# A minibinder against an ABM domain-containing protein

The target is an ABM domain-containing protein: MISIVTKWWHVEGRRDEAVAALKDLVEQVKKGEPDTYMYCLHTAVVDGSLPPPTRNEVIFVGAWKDRKAFDDHRDGKLFQDWLAQHLHLFVQNGGKLYVSAEFADRFTGFVRGEAIGTV

The starting design is a 65-residue minibinder: SLPARLRVEAEQAVRDFLAENGERLVSAELRLEPKEASIVIKVASGTYYEITARPDLIAIRKVNR

Predicted starting complex, target first:
Amino acid sequence: MISIVTKWWHVEGRRDEAVAALKDLVEQVKKGEPDTYMYCLHTAVVDGSLPPPTRNEVIFVGAWKDRKAFDDHRDGKLFQDWLAQHLHLFVQNGGKLYVSAEFADRFTGFVRGEAIGTV
Amino acid sequence: SLPARLRVEAEQAVRDFLAENGERLVSAELRLEPKEASIVIKVASGTYYEITARPDLIAIRKVNR
Repeated sequence: MISIVTKWWHVEGRRDEAVAALKDLVEQVKKGEPDTYMYCLHTAVVDGSLPPPTRNEVIFVGAWKDRKAFDDHRDGKLFQDWLAQHLHLFVQNGGKLYVSAEFADRFTGFVRGEAIGTV
Repeated sequence: SLPARLRVEAEQAVRDFLAENGERLVSAELRLEPKEASIVIKVASGTYYEITARPDLIAIRKVNR
């Protein structure tokens, strides 16, 4: 099982549009990608975070069956079409989505059913 | 070519990263793949970063050495 933590930055002043687009993405992934096990988006908690985040950060926490399932999501039509449609809502570098990413292999842990929620 | 374009984009992303963060470059090592160009840099503070250019994104991560 592979986990990923990424940060994205929405364009200043476009937060509501970015959040709406991300909610739509989550719905599509939930319905379309059975090997995507967790796909959760967060705004940053400013107080207590180190280094302190910016207001326009979106924190993505996801988990997949394996690296292939993640690669299939990233390179797949579902995500790529969504990204092409909504890229203008997010900070870019050189015309590309700008992200930070950490990849992790789960060696232990659990998820309780109570953690499954809606926005 | 795609690898050559991605290399140029990764190099520019490194320059942008250094400028934005006020970091001074010590060393850089390029890795090219068919759909990905990555540059591992060491900055004056001793921290290592990997900057990756793909057709759709620029990714930055802190790496341990």

All structures and outcomes here are computed, and none is confirmed by experiment.

The binder lays its fourth strand along a target strand, with the backbone of D56, I58 and I60 hydrogen-bonding to target L97, V99 and A101. From its first helix, E9 reaches target K96 and D16 reaches target N93. Binder R54 and D56 meet a target helix carrying R74, D75 and Q80.

Each step mutates the parent, meaning the best design so far. Residues numbered 70 or higher always belong to the target.

## Step 1: D to F at position 56, L to F at position 57

Loop residue D56 hydrogen-bonds to target Q80, and L57, on the fourth strand, rests against target L97. The predicted call is reduced binding. No reliable pose emerges, and either the lost polar contact or the added bulk could be responsible.

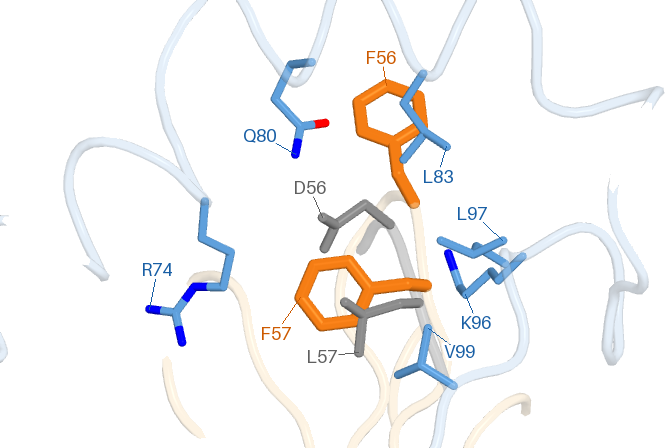
Phenylalanines at 56 and 57 near target Q80 and L97, with old side chains gray, new ones orange and target residues blue. Each close-up shows one of several predicted models, with close polar atoms joined by dashes; the description keeps to bonds found in a majority of the models.

## Step 2: L to E at position 6, R to W at position 61

L6, in the first helix, has no stable target contact, while R61 lies against target A101. Introducing the pair is predicted to lower binding. The binder's placement becomes uncertain, and the two effects cannot be separated.

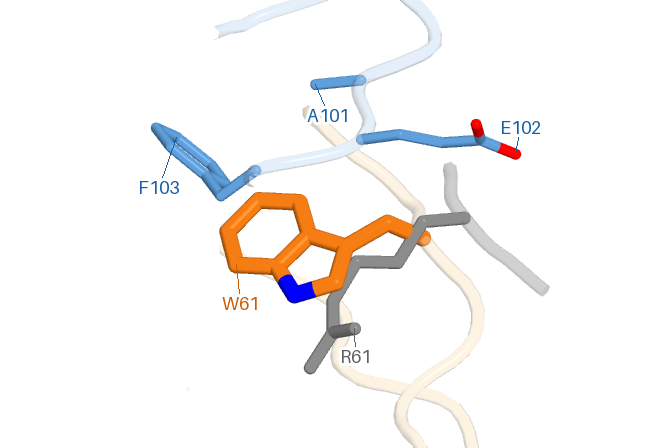
R to W at position 61, with target A101, E102 and F103.

## Step 3: E to D at position 9, D to I at position 56

E9 forms a salt bridge with target K96, and D56 bonds to Q80. Once both mutations are in, the modelled interaction weakens, leaving no dependable pose. Isoleucine cannot make a side-chain hydrogen bond, which may matter, though neither mutation is isolated.

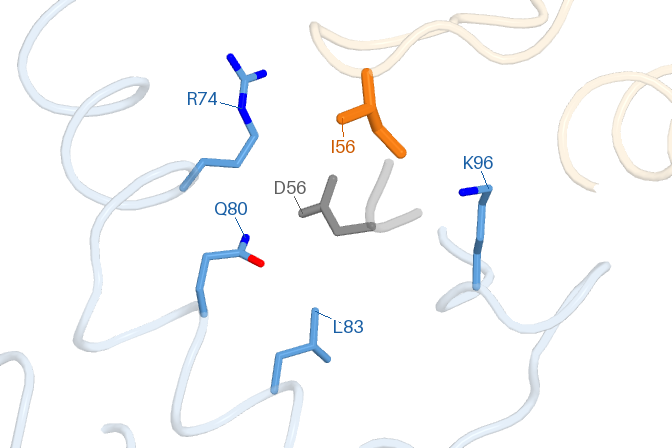
D to I at position 56, laid onto the parent's pose near target Q80 and L83.

## Step 4: A to Y at position 13

A13, in the first helix, only grazes target N93. Here the prediction is reduced binding. There is no trustworthy pose to inspect, but a tyrosine ring may crowd the space between helix and target.

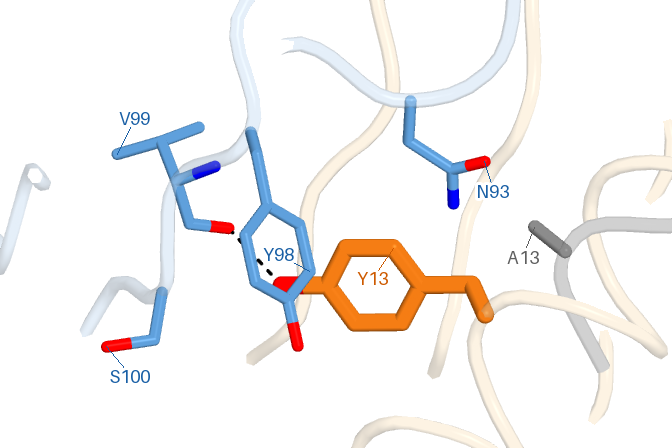
A to Y at position 13, with target N93 and Y98.

## Step 5: I to T at position 58

I58 sits in the paired strand, nestled against target N93, K96 and Y98. Introducing threonine is expected to lower binding. The docking becomes uncertain. Threonine keeps the branched shape that strands favor, so the likelier cost is lost hydrophobic surface.

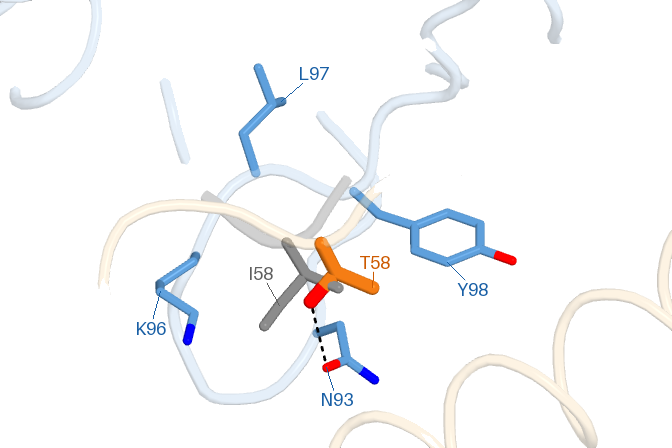
I to T at position 58, among target N93, K96, L97 and Y98.

## Step 6: D to K at position 56, L to Q at position 57

In the parent, these side chains meet target Q80 and L97, respectively. With both replaced, the predicted interaction weakens and no clear pose remains. Lysine brings positive charge toward R74 and K96, and glutamine makes a hydrophobic contact polar; either could hurt.

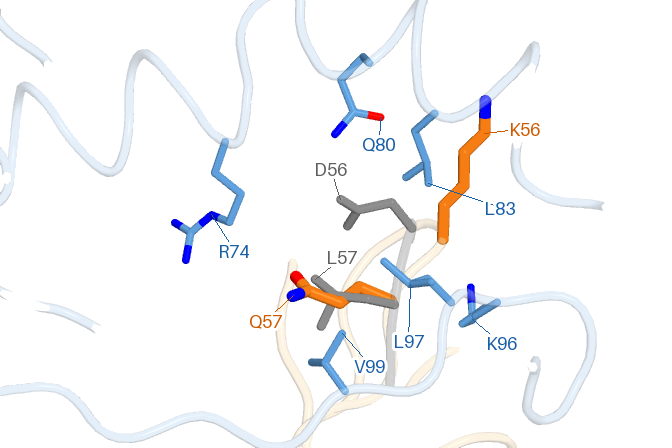
Lysine at 56 and glutamine at 57, overlaid on the parent's pose with target R74, Q80 and L97.

## Step 7: L to A at position 57

This mutation trims the leucine touching target L97 to a methyl group. The computed result is reduced binding, without a settled pose. As the only change, it suggests that position 57 needs some hydrophobic bulk.

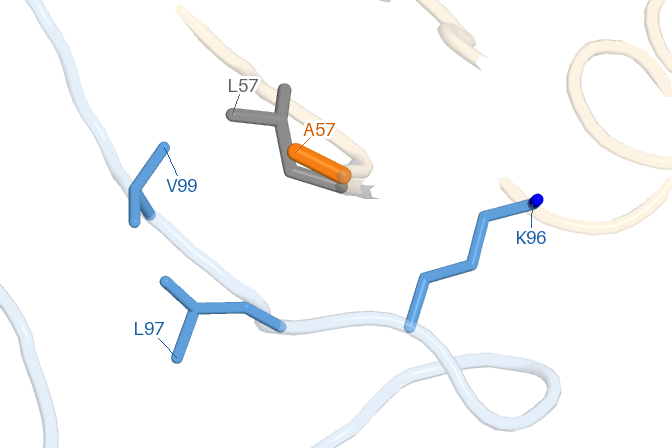
L to A at position 57, placed on the parent's pose beside target L97 and V99.

## Step 8: E to L at position 9

E9 both leans on target K96 and pairs with its charge. Introducing leucine is predicted to lower binding. The pose is unresolved, but leucine cannot form a salt bridge, so the charge probably matters.

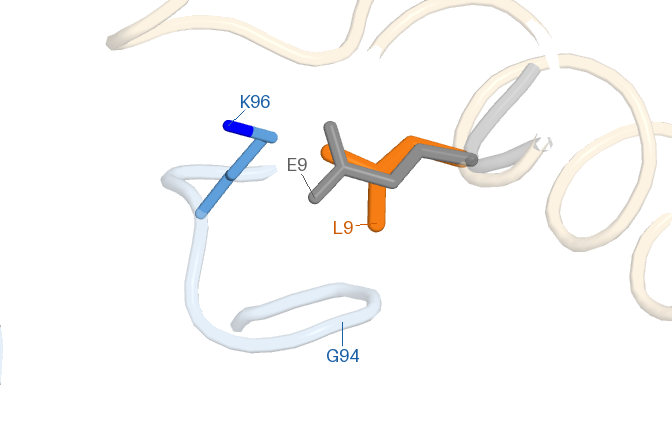
E to L at position 9, laid onto the parent's pose near target G94 and K96.

## Step 9: L to W at position 57

The leucine against target L97 becomes a large aromatic residue. Once it is in, the modelled interaction weakens and the placement is unreliable. Alongside the alanine result, this suggests a site suited to a medium-sized side chain.

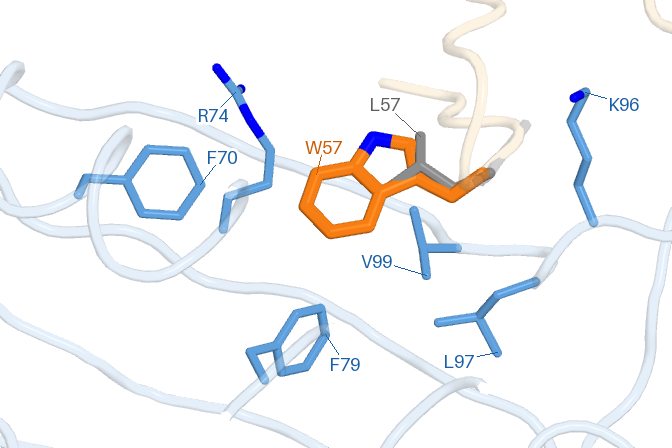
L to W at position 57, with target F70, R74, F79 and L97.

## Step 10: R to Y at position 54, L to D at position 57

R54, on the third strand, salt-bridges to target D75 while lying against the like-charged R74; L57 touches L97. The predicted call is reduced binding, with no convincing pose. Losing the salt bridge or putting an acid against L97 could outweigh any relief of repulsion.

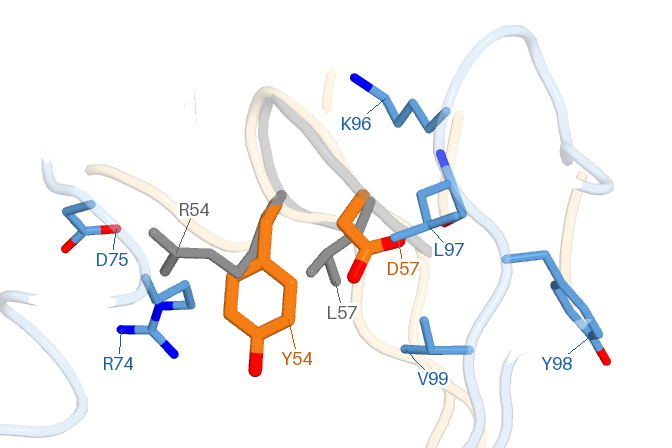
Tyrosine at 54 and aspartate at 57, overlaid on the parent's pose with target R74, D75 and L97.

## Step 11: L to D at position 6

L6 makes no lasting contact with the target. Introducing aspartate is expected to lower binding. The pose is uncertain, and the contacts offer no explanation. Both acids tried here may disturb the binder's own fold.

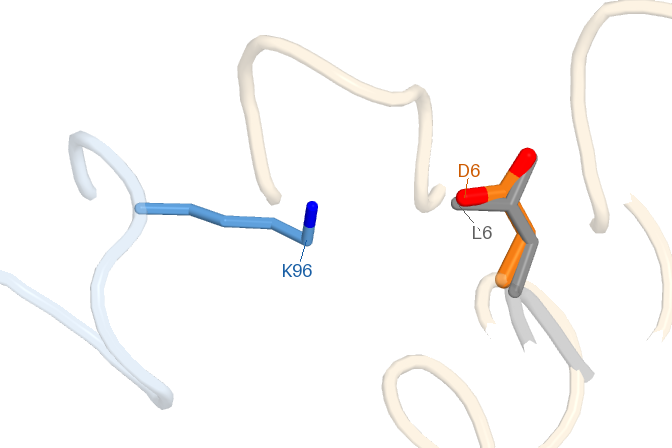
L to D at position 6, placed on the parent's pose with target K96.

## Step 12: A to E at position 13, R to N at position 61

A13 brushes target N93, and R61 rests on A101. Once both change, the computed interaction weakens and no firm pose emerges. Crowding at 13 is plausible, as is asparagine's poor fit to a strand.

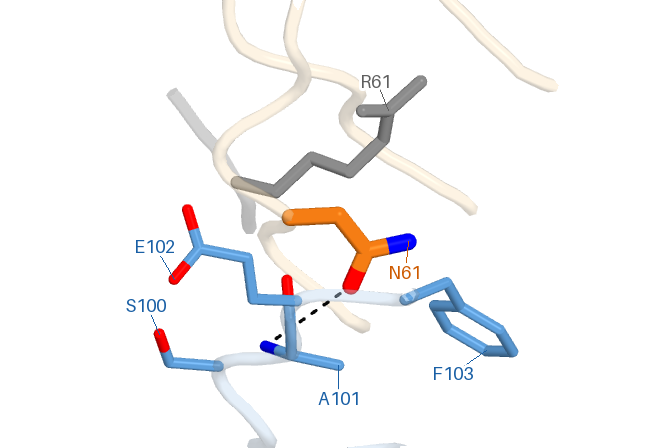
R to N at position 61, beside target S100 through F103.

## Step 13: E to D at position 9, I to W at position 60

E9 pairs with target K96, while I60, on the fourth strand, lies against Y98. The prediction is greatly enhanced binding, and this variant becomes the parent.

D9 keeps the salt bridge. W60 preserves the backbone pairing with V99 and A101 and still rests on Y98, now adding a hydrogen bond to it and contact with S100. The broad indole ring, with its NH donor, plausibly suits this partly aromatic, partly polar surface. The new contacts are at 60, but neither mutation is tested alone, so the gain belongs to the pair.

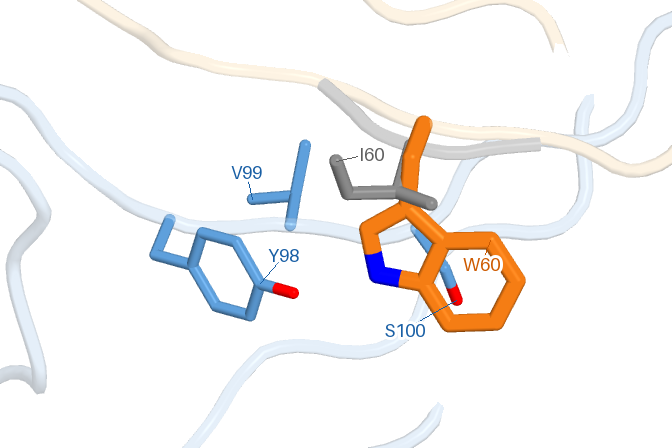
I to W at position 60, with target Y98, V99 and S100.

## Step 14: N to H at position 21

N21, in the first helix, has no consistent target partner. Introducing histidine leaves predicted binding about the same, so the parent stays. H21 just skims target Y98, probably too lightly to matter.

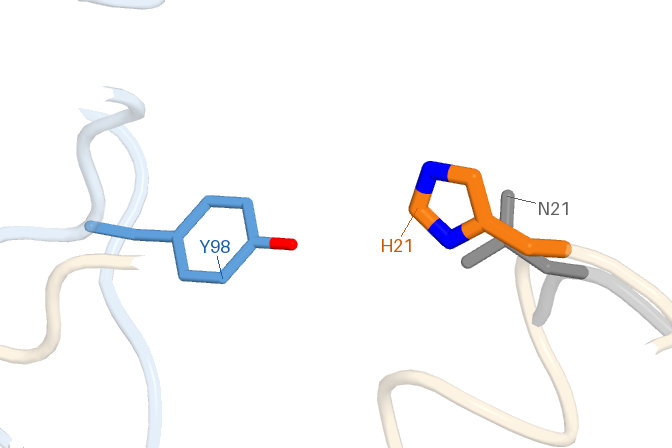
N to H at position 21, with target Y98.

## Step 15: D to K at position 9, P to I at position 55

Both residues hold target K96, D9 by its salt bridge and loop residue P55 by a backbone hydrogen bond. Once they are replaced, the modelled interaction weakens sharply, with no credible pose. Lysine may repel K96, and removing proline may loosen the loop.

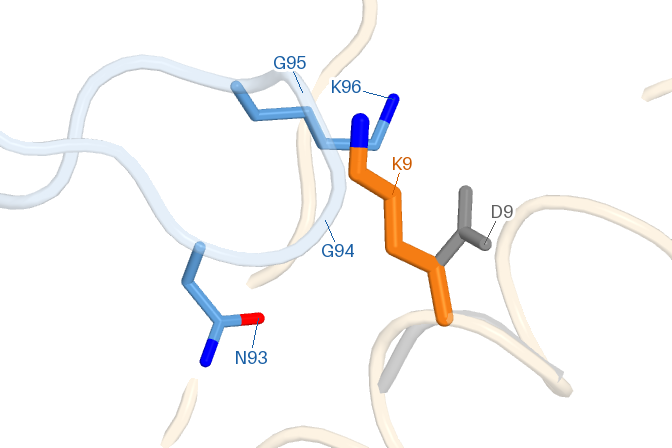
D to K at position 9, laid onto the parent's pose near target N93 through K96.

## Step 16: D to T at position 56

D56 touches and hydrogen-bonds to target Q80, and its backbone pairs with L97. The predicted call is enhanced binding, and the mutation is carried forward.

T56 keeps those contacts, and neighboring L57 now also reaches target R74. Negative charge thus appears dispensable here. A small hydrogen-bonding side chain may fit better than phenylalanine, isoleucine or lysine, though each of those comes with a second mutation.

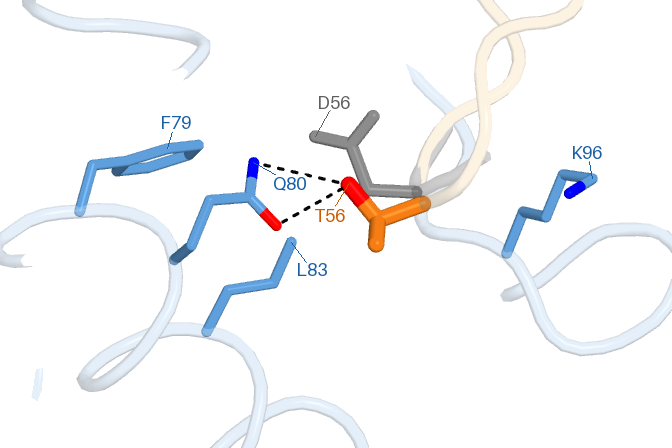
D to T at position 56, with target F79, Q80, L83 and K96.

## Step 17: P to Y at position 55, A to L at position 59

P55 makes its backbone bond to target K96, and A59, in the paired strand, lightly touches V99. Introducing both mutations is predicted to lower binding greatly. No reliable pose remains. Proline may again be needed to shape the loop, or leucine may wedge the strands apart.

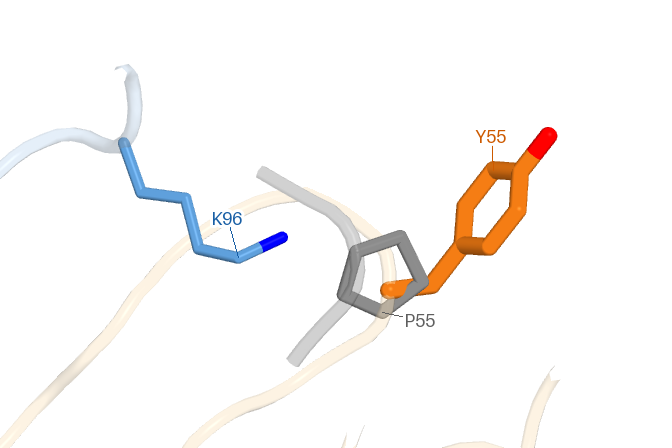
P to Y at position 55, overlaid on the parent's pose with target K96.

## Step 18: N to R at position 21, L to I at position 57

N21 has no regular target contact, while L57 lies against target R74 and L97. Once both mutations are in, the predicted interaction strengthens, and both are kept.

R21 finds no stable partner, and I57 keeps R74 but loses L97, so the contacts do not explain the gain. Isoleucine's preference for strands or arginine's for helices might steady the binder.

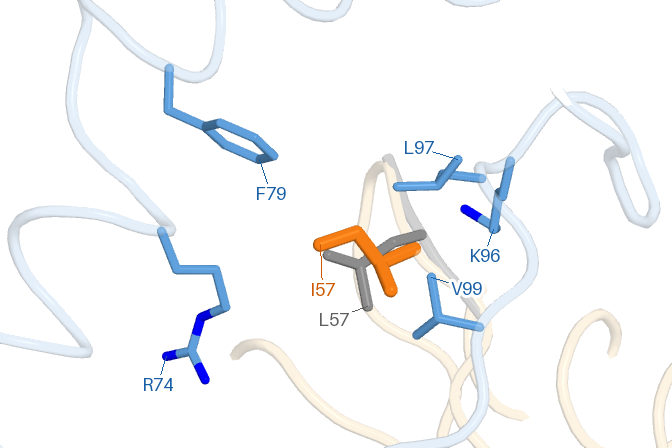
L to I at position 57, with target R74, F79 and L97.

## The best design and what the target wants

The best design overall carries D9, R21, T56, I57 and W60, and is predicted to bind far better than the start.

Its sequence is: SLPARLRVDAEQAVRDFLAERGERLVSAELRLEPKEASIVIKVASGTYYEITARPTIIAWRKVNR

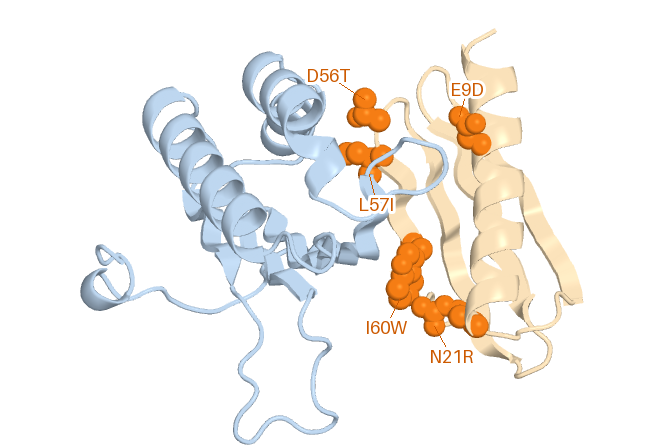
The final complex, with the target pale blue, the binder pale orange and side chains that differ from the start as orange spheres.

The predictions favor a binder strand paired with target L97 through A101, presenting hydrophobic I58 and aromatic W60 to Y98. Position 57 does best with a medium aliphatic side chain, and position 56 with a small polar one, preferably threonine, bonding to Q80. An acid at position 9 complements target K96. The best design also retains D16 against N93, R54 against D75 and P55 against K96, although none is tested alone.

The predictions disfavor removing the acid at 9, making 58 polar, placing a very small or very large residue at 57, adding bulk at 13 or putting an acid at 6. Replacing P55 or R61, or enlarging A59, also looks risky, though that evidence comes only from paired mutations.